# Side-chain swaps in a nanobody against a type II restriction endonuclease S subunit

The starting design is a 116-residue nanobody (VHH) modelled against the N-terminal residues and a neighbouring helical surface of its target, a bacterial type II restriction endonuclease subunit S, possibly a single domain of it. All structures and effects reported here come from computation, not from measurement.

Target: MQWKEFYFADIFKEIKRGKRLIKDDQIQGKTPYVSSSAFNNGVDNFIDNYENVRKFSDCISLANSGSVGSAFFHSYEFIASDHVTQLIQPKFSKYIYLFLLPIIARLSEKYSFNREINDKRIKREKLLLPMDTKGNPNWQFMENYTRNIEYKKISNAVDYYQKKIK

Starting nanobody: QVQLQESGGGLVQAGGSLRLSCAASGNTSSIAYMGWYRQAPGKEREFVAGILAEFLEYADSVKGRFTISRDNAKNTVYLQMNSLKPEDTAVYYCAAVTLYQGKLYWGQGTQVTVSS

Predicted starting complex, target first:
């Protein structure tokens, strides 16, 4: 397979920051509130706000400040703070997002607490990905690879628990 | 930093065999992909064979003749080349990808010459 660097803007259809919502304005509820935390899938609270917020689903959140480079995949609807940037490609399966996630997380090696991943900097960022014969990212290989990893983890867990039952 | 050292090239008669080795050193735990590429005089570098975890891939021109394998304990990838043809004559390069660091590394290359 060939390998090529691809810009974030060529991978994701939309790259969009969340919106600031201070704690005093947060209304308790059921919707996950995603911030720049490195823990709990980035979820900082559960809120019921629907005005002055930005909602997202089925995408990656990337911490642009705080725990810079922390990245999570969200298969659910959530509200995002201005400290996270959403990476959105509606055509991706979860497996494509999961393939990309650890690669995107490498940005924590490039940035410190004093350096944000602002909109100008994210436009300069590239990912080294397997390339198809047409010069595009090899999405089918990335999906197959990630599906195979998930299958092996399940099989190893079954084998482990079967040995323990004996 | 990853460093790659190829070995095993040389001159061989058509129909013969060679085994190439590529030893990786440095930050080898970060290597996800290793592959072989070749460049004949006046041509662009082309893919030959690659390995990522248990996924193996071959160029159509070498399928059934070449076999890629890996020894993770030695951080070494091998290319067994059988039924060699004059058109296999090239400099063979080892490549490694540190997927999470986003780096592509190349070896210096080893010459393979297949005489008729």
């Amino acid at each position: 397979m060939q390998w090529k660097e691809f810009y974030f803007a060529d991978i994701f259809k939309e790259i969009k920051r969340g919106k600031r919502l201070i704690k005093d304005d947060q209304i308790q509820g059921k919707t996950p509130y995603v911030s720049s935390s490195a823990f709990n899938n980035g979820v900082d609270n559960f809120i019921d706000n629907y005005e002055n917020v930005r909602k997202f689903s089925d995408c990656i959140s990337l911490a642009n400040s705080g725990s810079v480079g922390s990245a999570f995949f969200h298969s659910y609807e959530f509200i995002a703070s201005d400290h996270v940037t959403q990476l959105i490609q509606p055509k991706f399966s979860k497996y494509i997002y999961l393939f990309l996630l650890p690669i995107i997380a490498r940005l924590s090696e490039k940035y410190s607490f004093n350096r944000e991943i602002n909109d100008k900097r994210i436009k300069r960022e590239k990912l080294l990905l397997p390339m198809d014969t047409k010069g595009n990212p090899n999405w089918q290989f990335m999906e197959n690879y990630t599906r195979n990893i998930e299958y092996k983890k399940i099989s190893n867990a079954v084998d482990y628990y079967q040995k323990k039952i004996k | 930093q990853v460093q790659l050292q190829e070995s095993g090239g040389g001159l061989v008669q058509a129909g013969g065999s060679l085994r190439l080795s590529c030893a990786a050193s440095g930050n080898t735990s970060s290597i996800a992909y290793m592959g072989w590429y070749r460049q004949a005089p006046g041509k662009e570098r082309e893919f030959v064979a690659g390995i990522l975890a248990e996924f193996l891939e071959y160029a159509d021109s070498v399928k059934g003749r070449f076999t890629i394998s890996r020894d993770n304990a030695k951080n070494t990838v091998y290319l067994q080349m059988n039924s060699l043809k004059p058109e296999d004559t090239a400099v063979y390069y080892c490549a490694a990808v540190t997927l999470y660091q986003g780096k592509l590394y190349w070896g210096q290359g080893t010459q393979v010459t297949v005489s008729s």

Residues are numbered sequentially, not by an antibody scheme. Nanobody Tyr33, Tyr37, Phe47 and Glu57 gather around target Met1. In CDR2, Leu52 and Phe55 rest against target Phe141 and Tyr145, while Glu54 pairs with target Lys152. CDR3 residues Val97, Leu99 and Tyr100 cover a nonpolar patch formed by target Trp3, Phe99, Pro102, Ile103 and Leu128. Each step is compared with the template, the best design up to that point.

## 1. Q101R/K103W

In CDR3, Gln101 grazes target Arg106 and Lys103 grazes target Leu128. Under Q101R/K103W, predicted affinity moves upward, and this design becomes the template.

Arg101 lies along target Ala105, Arg106 and Glu109, forms a salt bridge with Glu109, and hydrogen-bonds through its backbone to Pro102 and Arg106. The new Trp103 also hydrogen-bonds to Glu109. Nanobody Leu99 trades packing against target Ile103 for a backbone hydrogen bond and reaches Tyr145, while nanobody Tyr100 shifts to target Ala105. Engaging Glu109 probably helps, although neither swap can be credited alone.

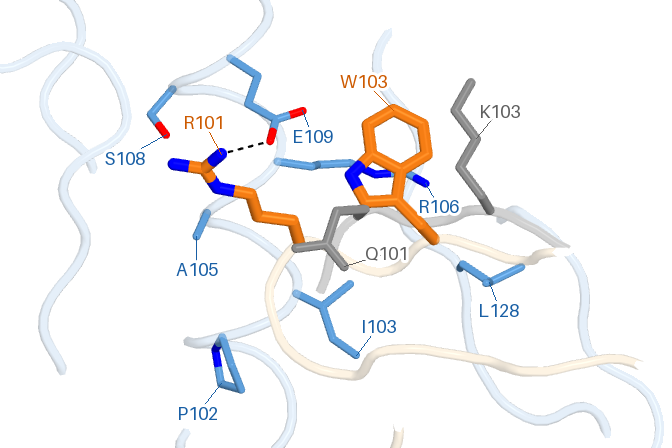
Q101R/K103W near target Pro102, Ala105, Arg106, Glu109 and Leu128, with old side chains gray, new ones orange and target residues blue. The close-ups each come from a single predicted structure, whose polar contacts are dashed; only those that persist from model to model count as bonds in the text.

## 2. Y33T

Tyr33 in CDR1 contacts target Met1 and Trp3 and hydrogen-bonds to the Met1 backbone. With Y33T, predicted binding is sharply down against the template. No reliable complex emerges; threonine is probably too short to replace the ring and its distant hydroxyl.

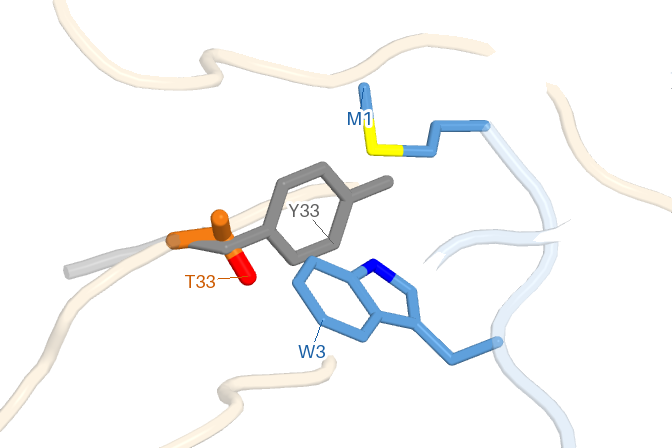
Y33T laid onto the template's pose, beside target Met1 and Trp3.

## 3. L52R/Y100N

Leu52 rests against target Phe141 and Tyr145, and Tyr100 against target Ala105. L52R/Y100N leaves the nanobody a much weaker predicted binder, with no dependable placement. Both swaps put polar groups at nonpolar contacts, and either could be responsible.

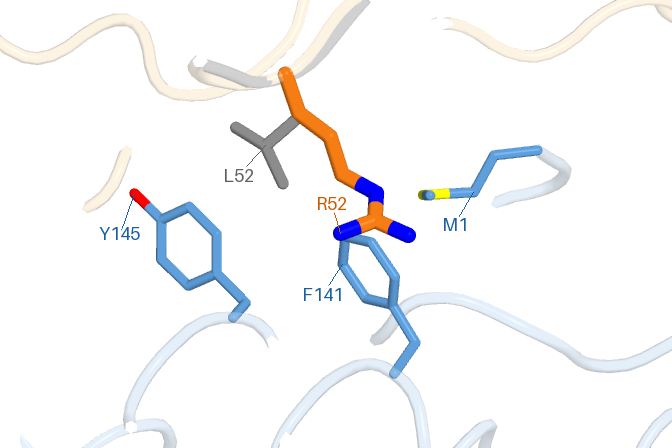
L52R laid onto the template's pose, near target Met1, Phe141 and Tyr145.

## 4. L99T

Nanobody Leu99 sits among target Trp3, Phe99 and Tyr145, with a backbone hydrogen bond to Ile103. Under L99T, computed affinity drops steeply. The binding mode becomes uncertain, plausibly because a smaller, polar side chain underfills this aromatic pocket.

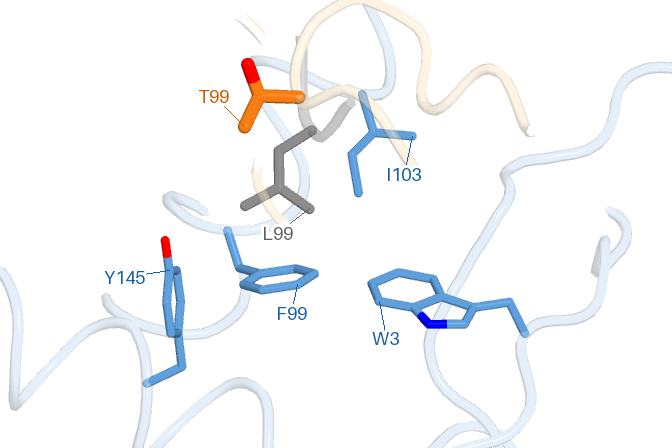
L99T laid onto the template's pose, among target Trp3, Phe99, Ile103 and Tyr145.

## 5. V97M/R101Y

Val97 touches target Trp3 and Leu128, while Arg101 holds the salt bridge to target Glu109. With V97M/R101Y, modelled binding is far below the template's, and no convincing arrangement results. Added bulk and lost charge are both possible causes.

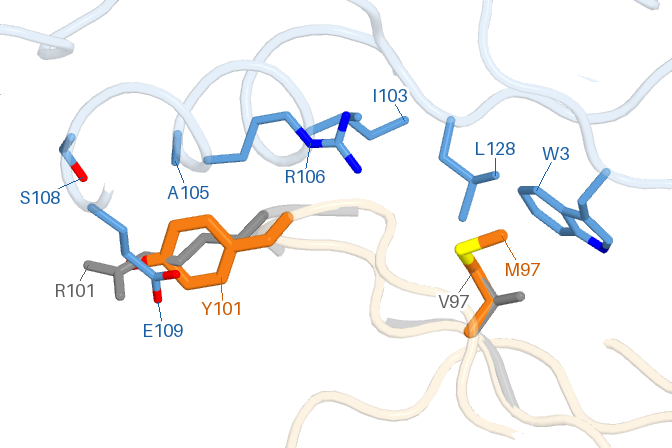
V97M/R101Y laid onto the template's pose, near target Trp3, Arg106, Glu109 and Leu128.

## 6. E57M

Glu57 in CDR2 lies against target Met1 and hydrogen-bonds to its backbone. E57M leaves a far weaker predicted binder that cannot be placed with confidence. Methionine has a similar length but no carboxylate, suggesting that this position needs polar bonding as well as bulk.

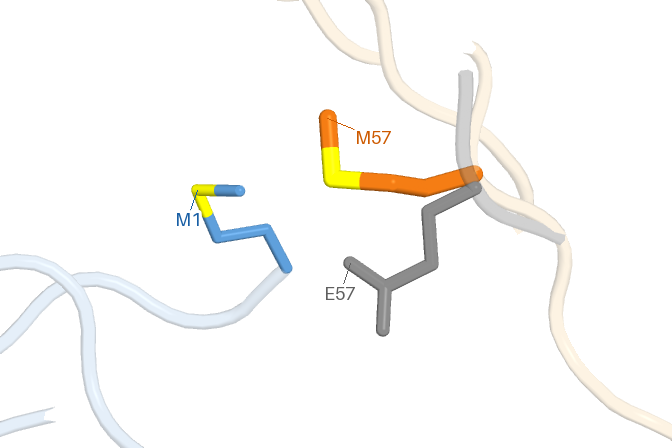
E57M laid onto the template's pose, beside target Met1.

## 7. Y100L/L104H

In CDR3, Tyr100 contacts target Ala105, and Leu104 only brushes target Leu128. Under Y100L/L104H, expected affinity moves far downward, and the pose is unresolved. These modest contacts do not explain so large an effect.

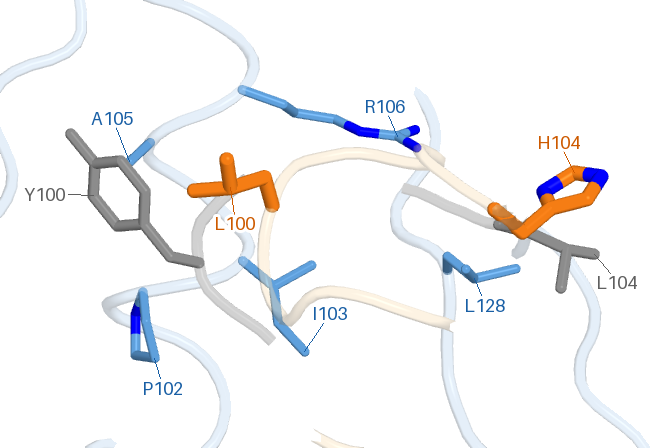
Y100L/L104H laid onto the template's pose, near target Pro102, Ala105 and Leu128.

## 8. E54D/R101P

Glu54 and Arg101 form salt bridges with target Lys152 and Glu109, respectively. With E54D/R101P, predicted binding is heavily down, and the complex is poorly defined. Aspartate shortens the reach toward Lys152, while proline removes a charge and a backbone NH; their shares cannot be separated here.

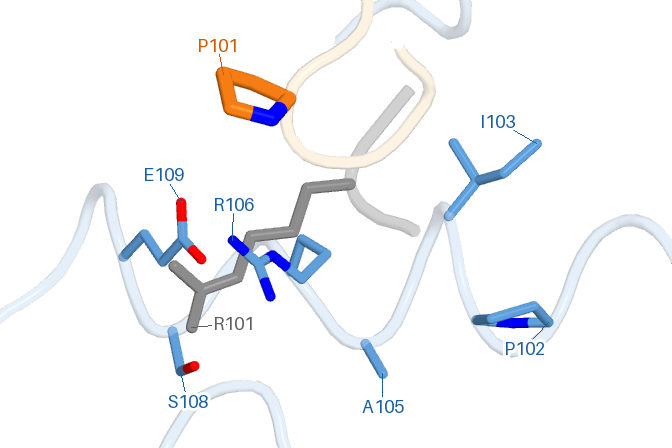
R101P near target Pro102, Ala105, Arg106 and Glu109.

## 9. L52F/Y100V

Leu52 meets the rings of target Phe141 and Tyr145, and Tyr100 covers target Ala105. L52F/Y100V leaves a much poorer computed binder, without a trustworthy pose. A rigid ring may crowd the first site, or valine may cover too little of the second.

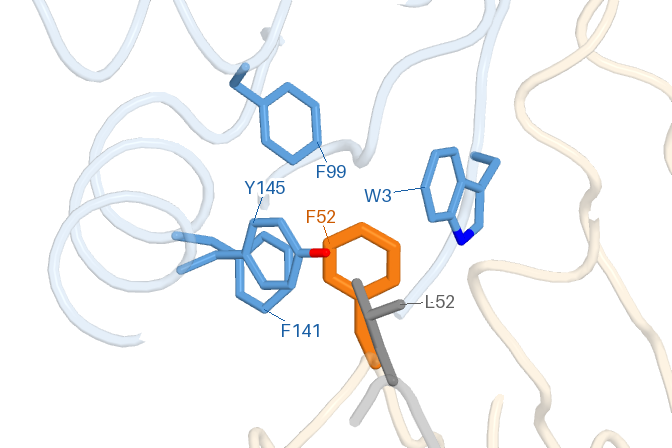
L52F among target Trp3, Phe99, Phe141 and Tyr145.

## 10. L52Q

Here only Leu52, next to target Phe141 and Tyr145, changes. Under L52Q, predicted affinity falls markedly, and no credible docking remains. Glutamine is close to leucine in size, so the likely cost is burying a polar amide among aromatic rings.

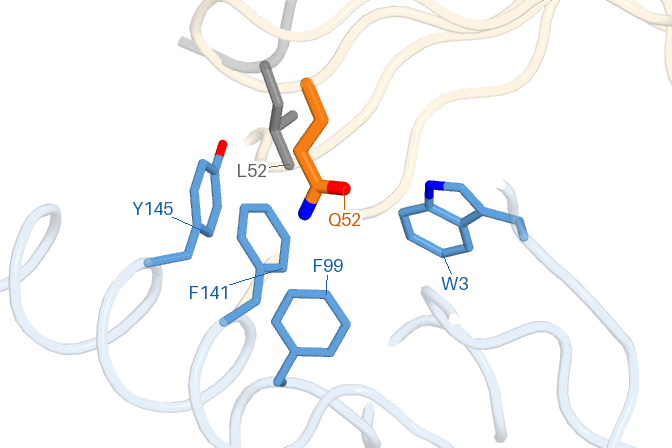
L52Q among target Trp3, Phe99, Phe141 and Tyr145.

## 11. R101Y

Arg101 runs along target Ala105 and Arg106 to pair with Glu109. With R101Y alone, modelled binding is far down against the template.

Tyr101 retains the packing and the backbone hydrogen bonds but not the salt bridge, which points to charge pairing as the important contribution. This swap could by itself account for much of the loss in step 5.

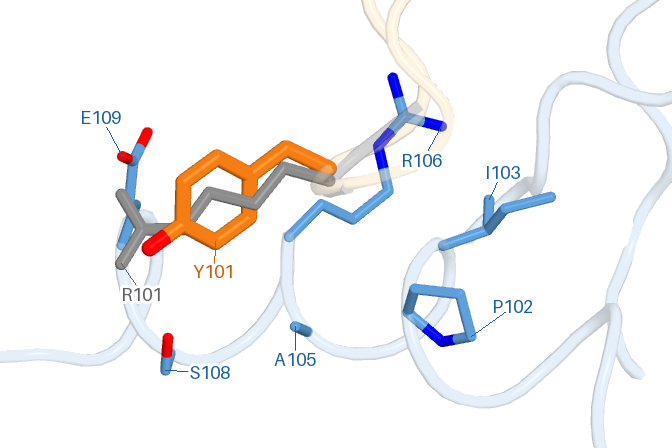
R101Y near target Pro102, Ala105, Arg106 and Glu109.

## 12. A53Y

Ala53 in CDR2 makes only glancing contact with target Tyr145. A53Y leaves a far weaker predicted binder with no well-supported orientation. There may be too little room for a large ring against this helix.

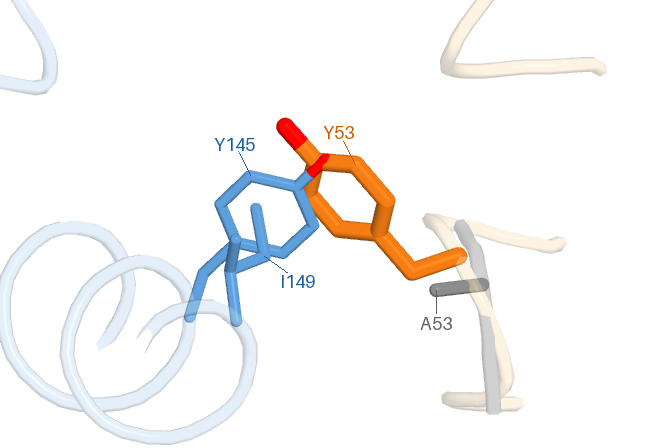
A53Y laid onto the template's pose, near target Tyr145 and Ile149.

## 13. L52M

Leu52 contacts target Phe141 and Tyr145. Under L52M, predicted affinity moves strongly upward, and this design becomes the template.

Met52 keeps both contacts and extends to target Trp3 and Phe99. Nanobody Phe55 gains target Asn144, and nanobody Leu99 exchanges target Trp3 for Ile103. A long, flexible, nonpolar chain appears to suit this aromatic cluster, consistent with the poor showing of glutamine and of the designs carrying charged arginine or rigid phenylalanine.

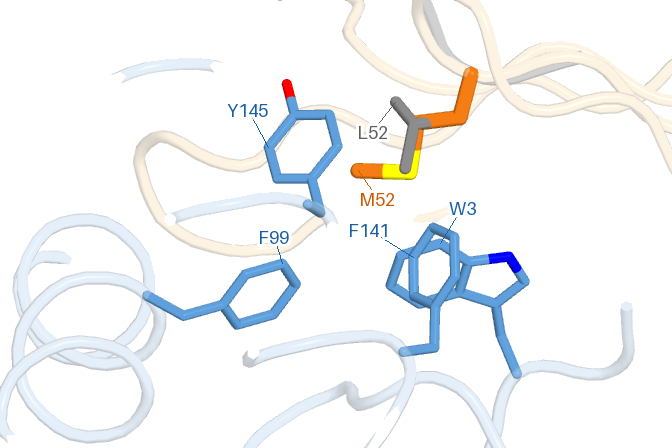
L52M among target Trp3, Phe99, Phe141 and Tyr145.

## 14. V97M

Val97 sits against target Trp3 and Leu128. With V97M, computed binding is down against the template.

Met97 keeps both contacts and adds target Ile103, while nanobody Leu99 gains target Pro102. The added contacts do not explain the decline; compact valine may simply fit with less strain.

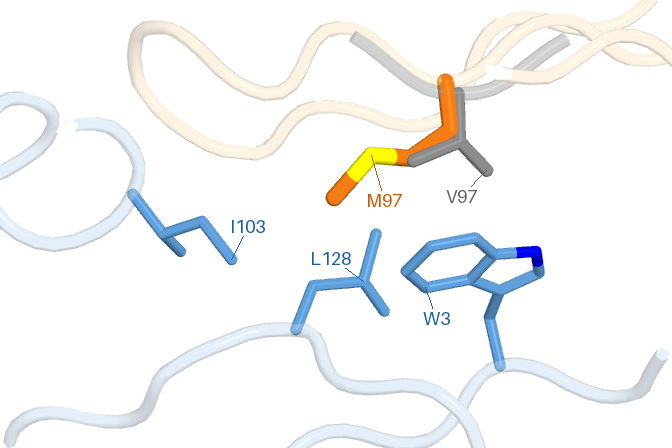
V97M near target Trp3, Ile103 and Leu128.

## 15. R101P

Arg101 bonds to target Pro102, Arg106 and Glu109. R101P leaves the nanobody a much weaker predicted binder.

Pro101 merely skims target Arg106. Nanobody Leu99 loses its backbone hydrogen bond to target Ile103, Val97 leaves target Leu128, and Glu54 loses a hydrogen bond to target Asn148. New packing by nanobody Leu99 and Tyr100 does not compensate. Proline, like tyrosine, forfeits the salt bridge, and it probably also reshapes the loop.

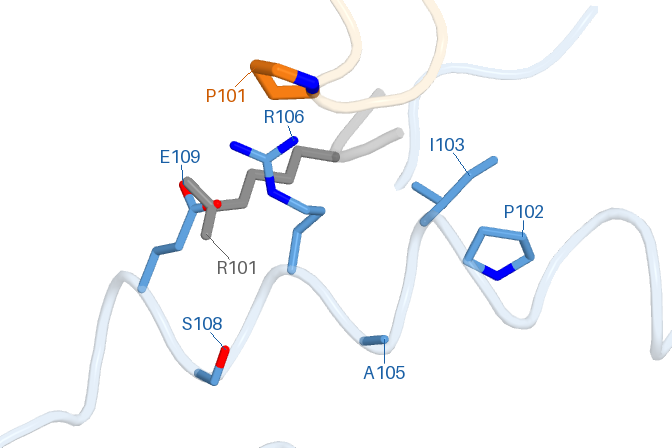
R101P near target Pro102, Ile103, Ala105, Arg106 and Glu109.

## 16. Y33N/L104M

Tyr33 bonds to the target Met1 backbone and contacts Trp3, while Leu104 brushes target Leu128. Under Y33N/L104M, expected affinity moves far downward.

Asn33 touches and hydrogen-bonds to target Trp3 but no longer reaches Met1, and Met104 remains peripheral. Nanobody Phe47 gains target Gln2, but Glu57 loses its hydrogen bond to Met1. A looser hold on the N-terminus would agree with step 2, though L104M may contribute.

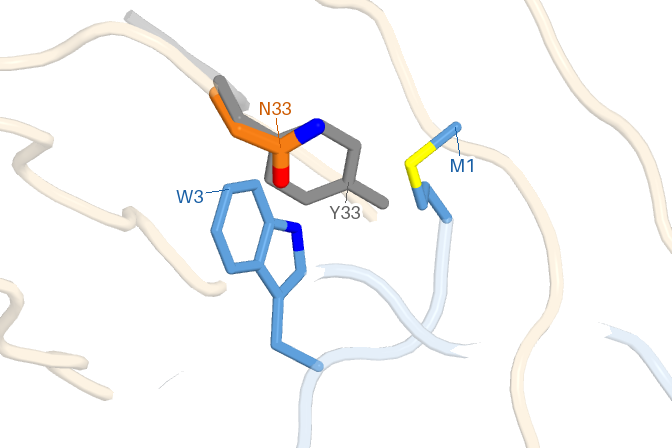
Y33N beside target Met1 and Trp3.

## 17. F55W/Y100G

Phe55 spans target Phe141, Asn144, Tyr145 and Asn148, and Tyr100 contacts target Ala105. With F55W/Y100G, predicted binding is sharply down against the template.

Trp55 keeps only Phe141 of these and gains target Met1, while Gly100 makes just marginal contacts. Hydrogen bonds from nanobody Tyr33 to target Met1 and from Glu54 to target Asn148 disappear, as does the contact of nanobody Leu99 with target Phe99. Either the larger ring or the more flexible loop could disturb the fit.

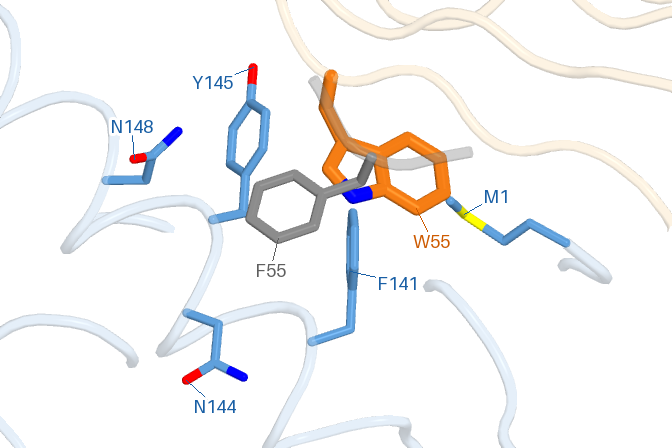
F55W near target Met1, Phe141, Asn144, Tyr145 and Asn148.

## What the target favors

The best design is the step 13 template, carrying L52M/Q101R/K103W. Its interface is modelled with confidence, and its predicted binding is far stronger than that of the starting design.

Final nanobody: QVQLQESGGGLVQAGGSLRLSCAASGNTSSIAYMGWYRQAPGKEREFVAGIMAEFLEYADSVKGRFTISRDNAKNTVYLQMNSLKPEDTAVYYCAAVTLYRGWLYWGQGTQVTVSS

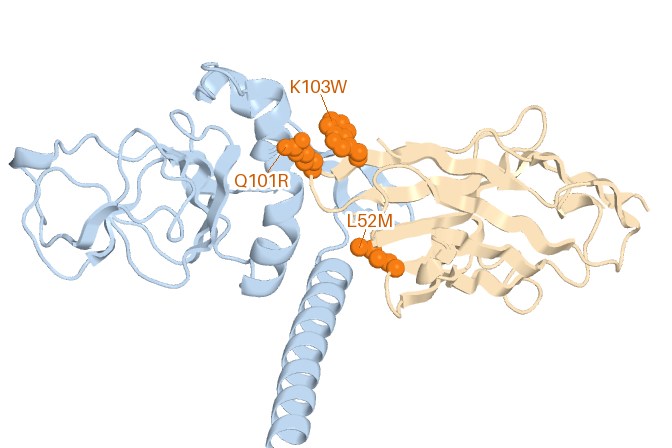
The final complex, with the target pale blue, the nanobody pale orange and side chains that differ from the start as orange spheres.

The predictions favor nonpolar side chains of the right shape at the aromatic cluster of target Trp3, Phe99, Phe141 and Tyr145: flexible Met52 and Leu99 in the middle, with Phe55 and compact Val97 alongside. At target Met1, they favor the reach and hydrogen bonding of Tyr33 and Glu57, supported by framework Tyr37 and Phe47. At the edges, they favor Arg101 opposite target Glu109, and the best design also retains Glu54 opposite target Lys152. Nanobody Trp103 is not among the final contacts, so its own value is unclear.

The predictions disfavor polar residues at nanobody positions 52 and 99, extra bulk at 53 and 97, a short side chain at 33, and loss of charge at 57 or 101. Every design that replaces Tyr100 also fares much worse, but always alongside a second swap, so keeping it is only the cautious choice.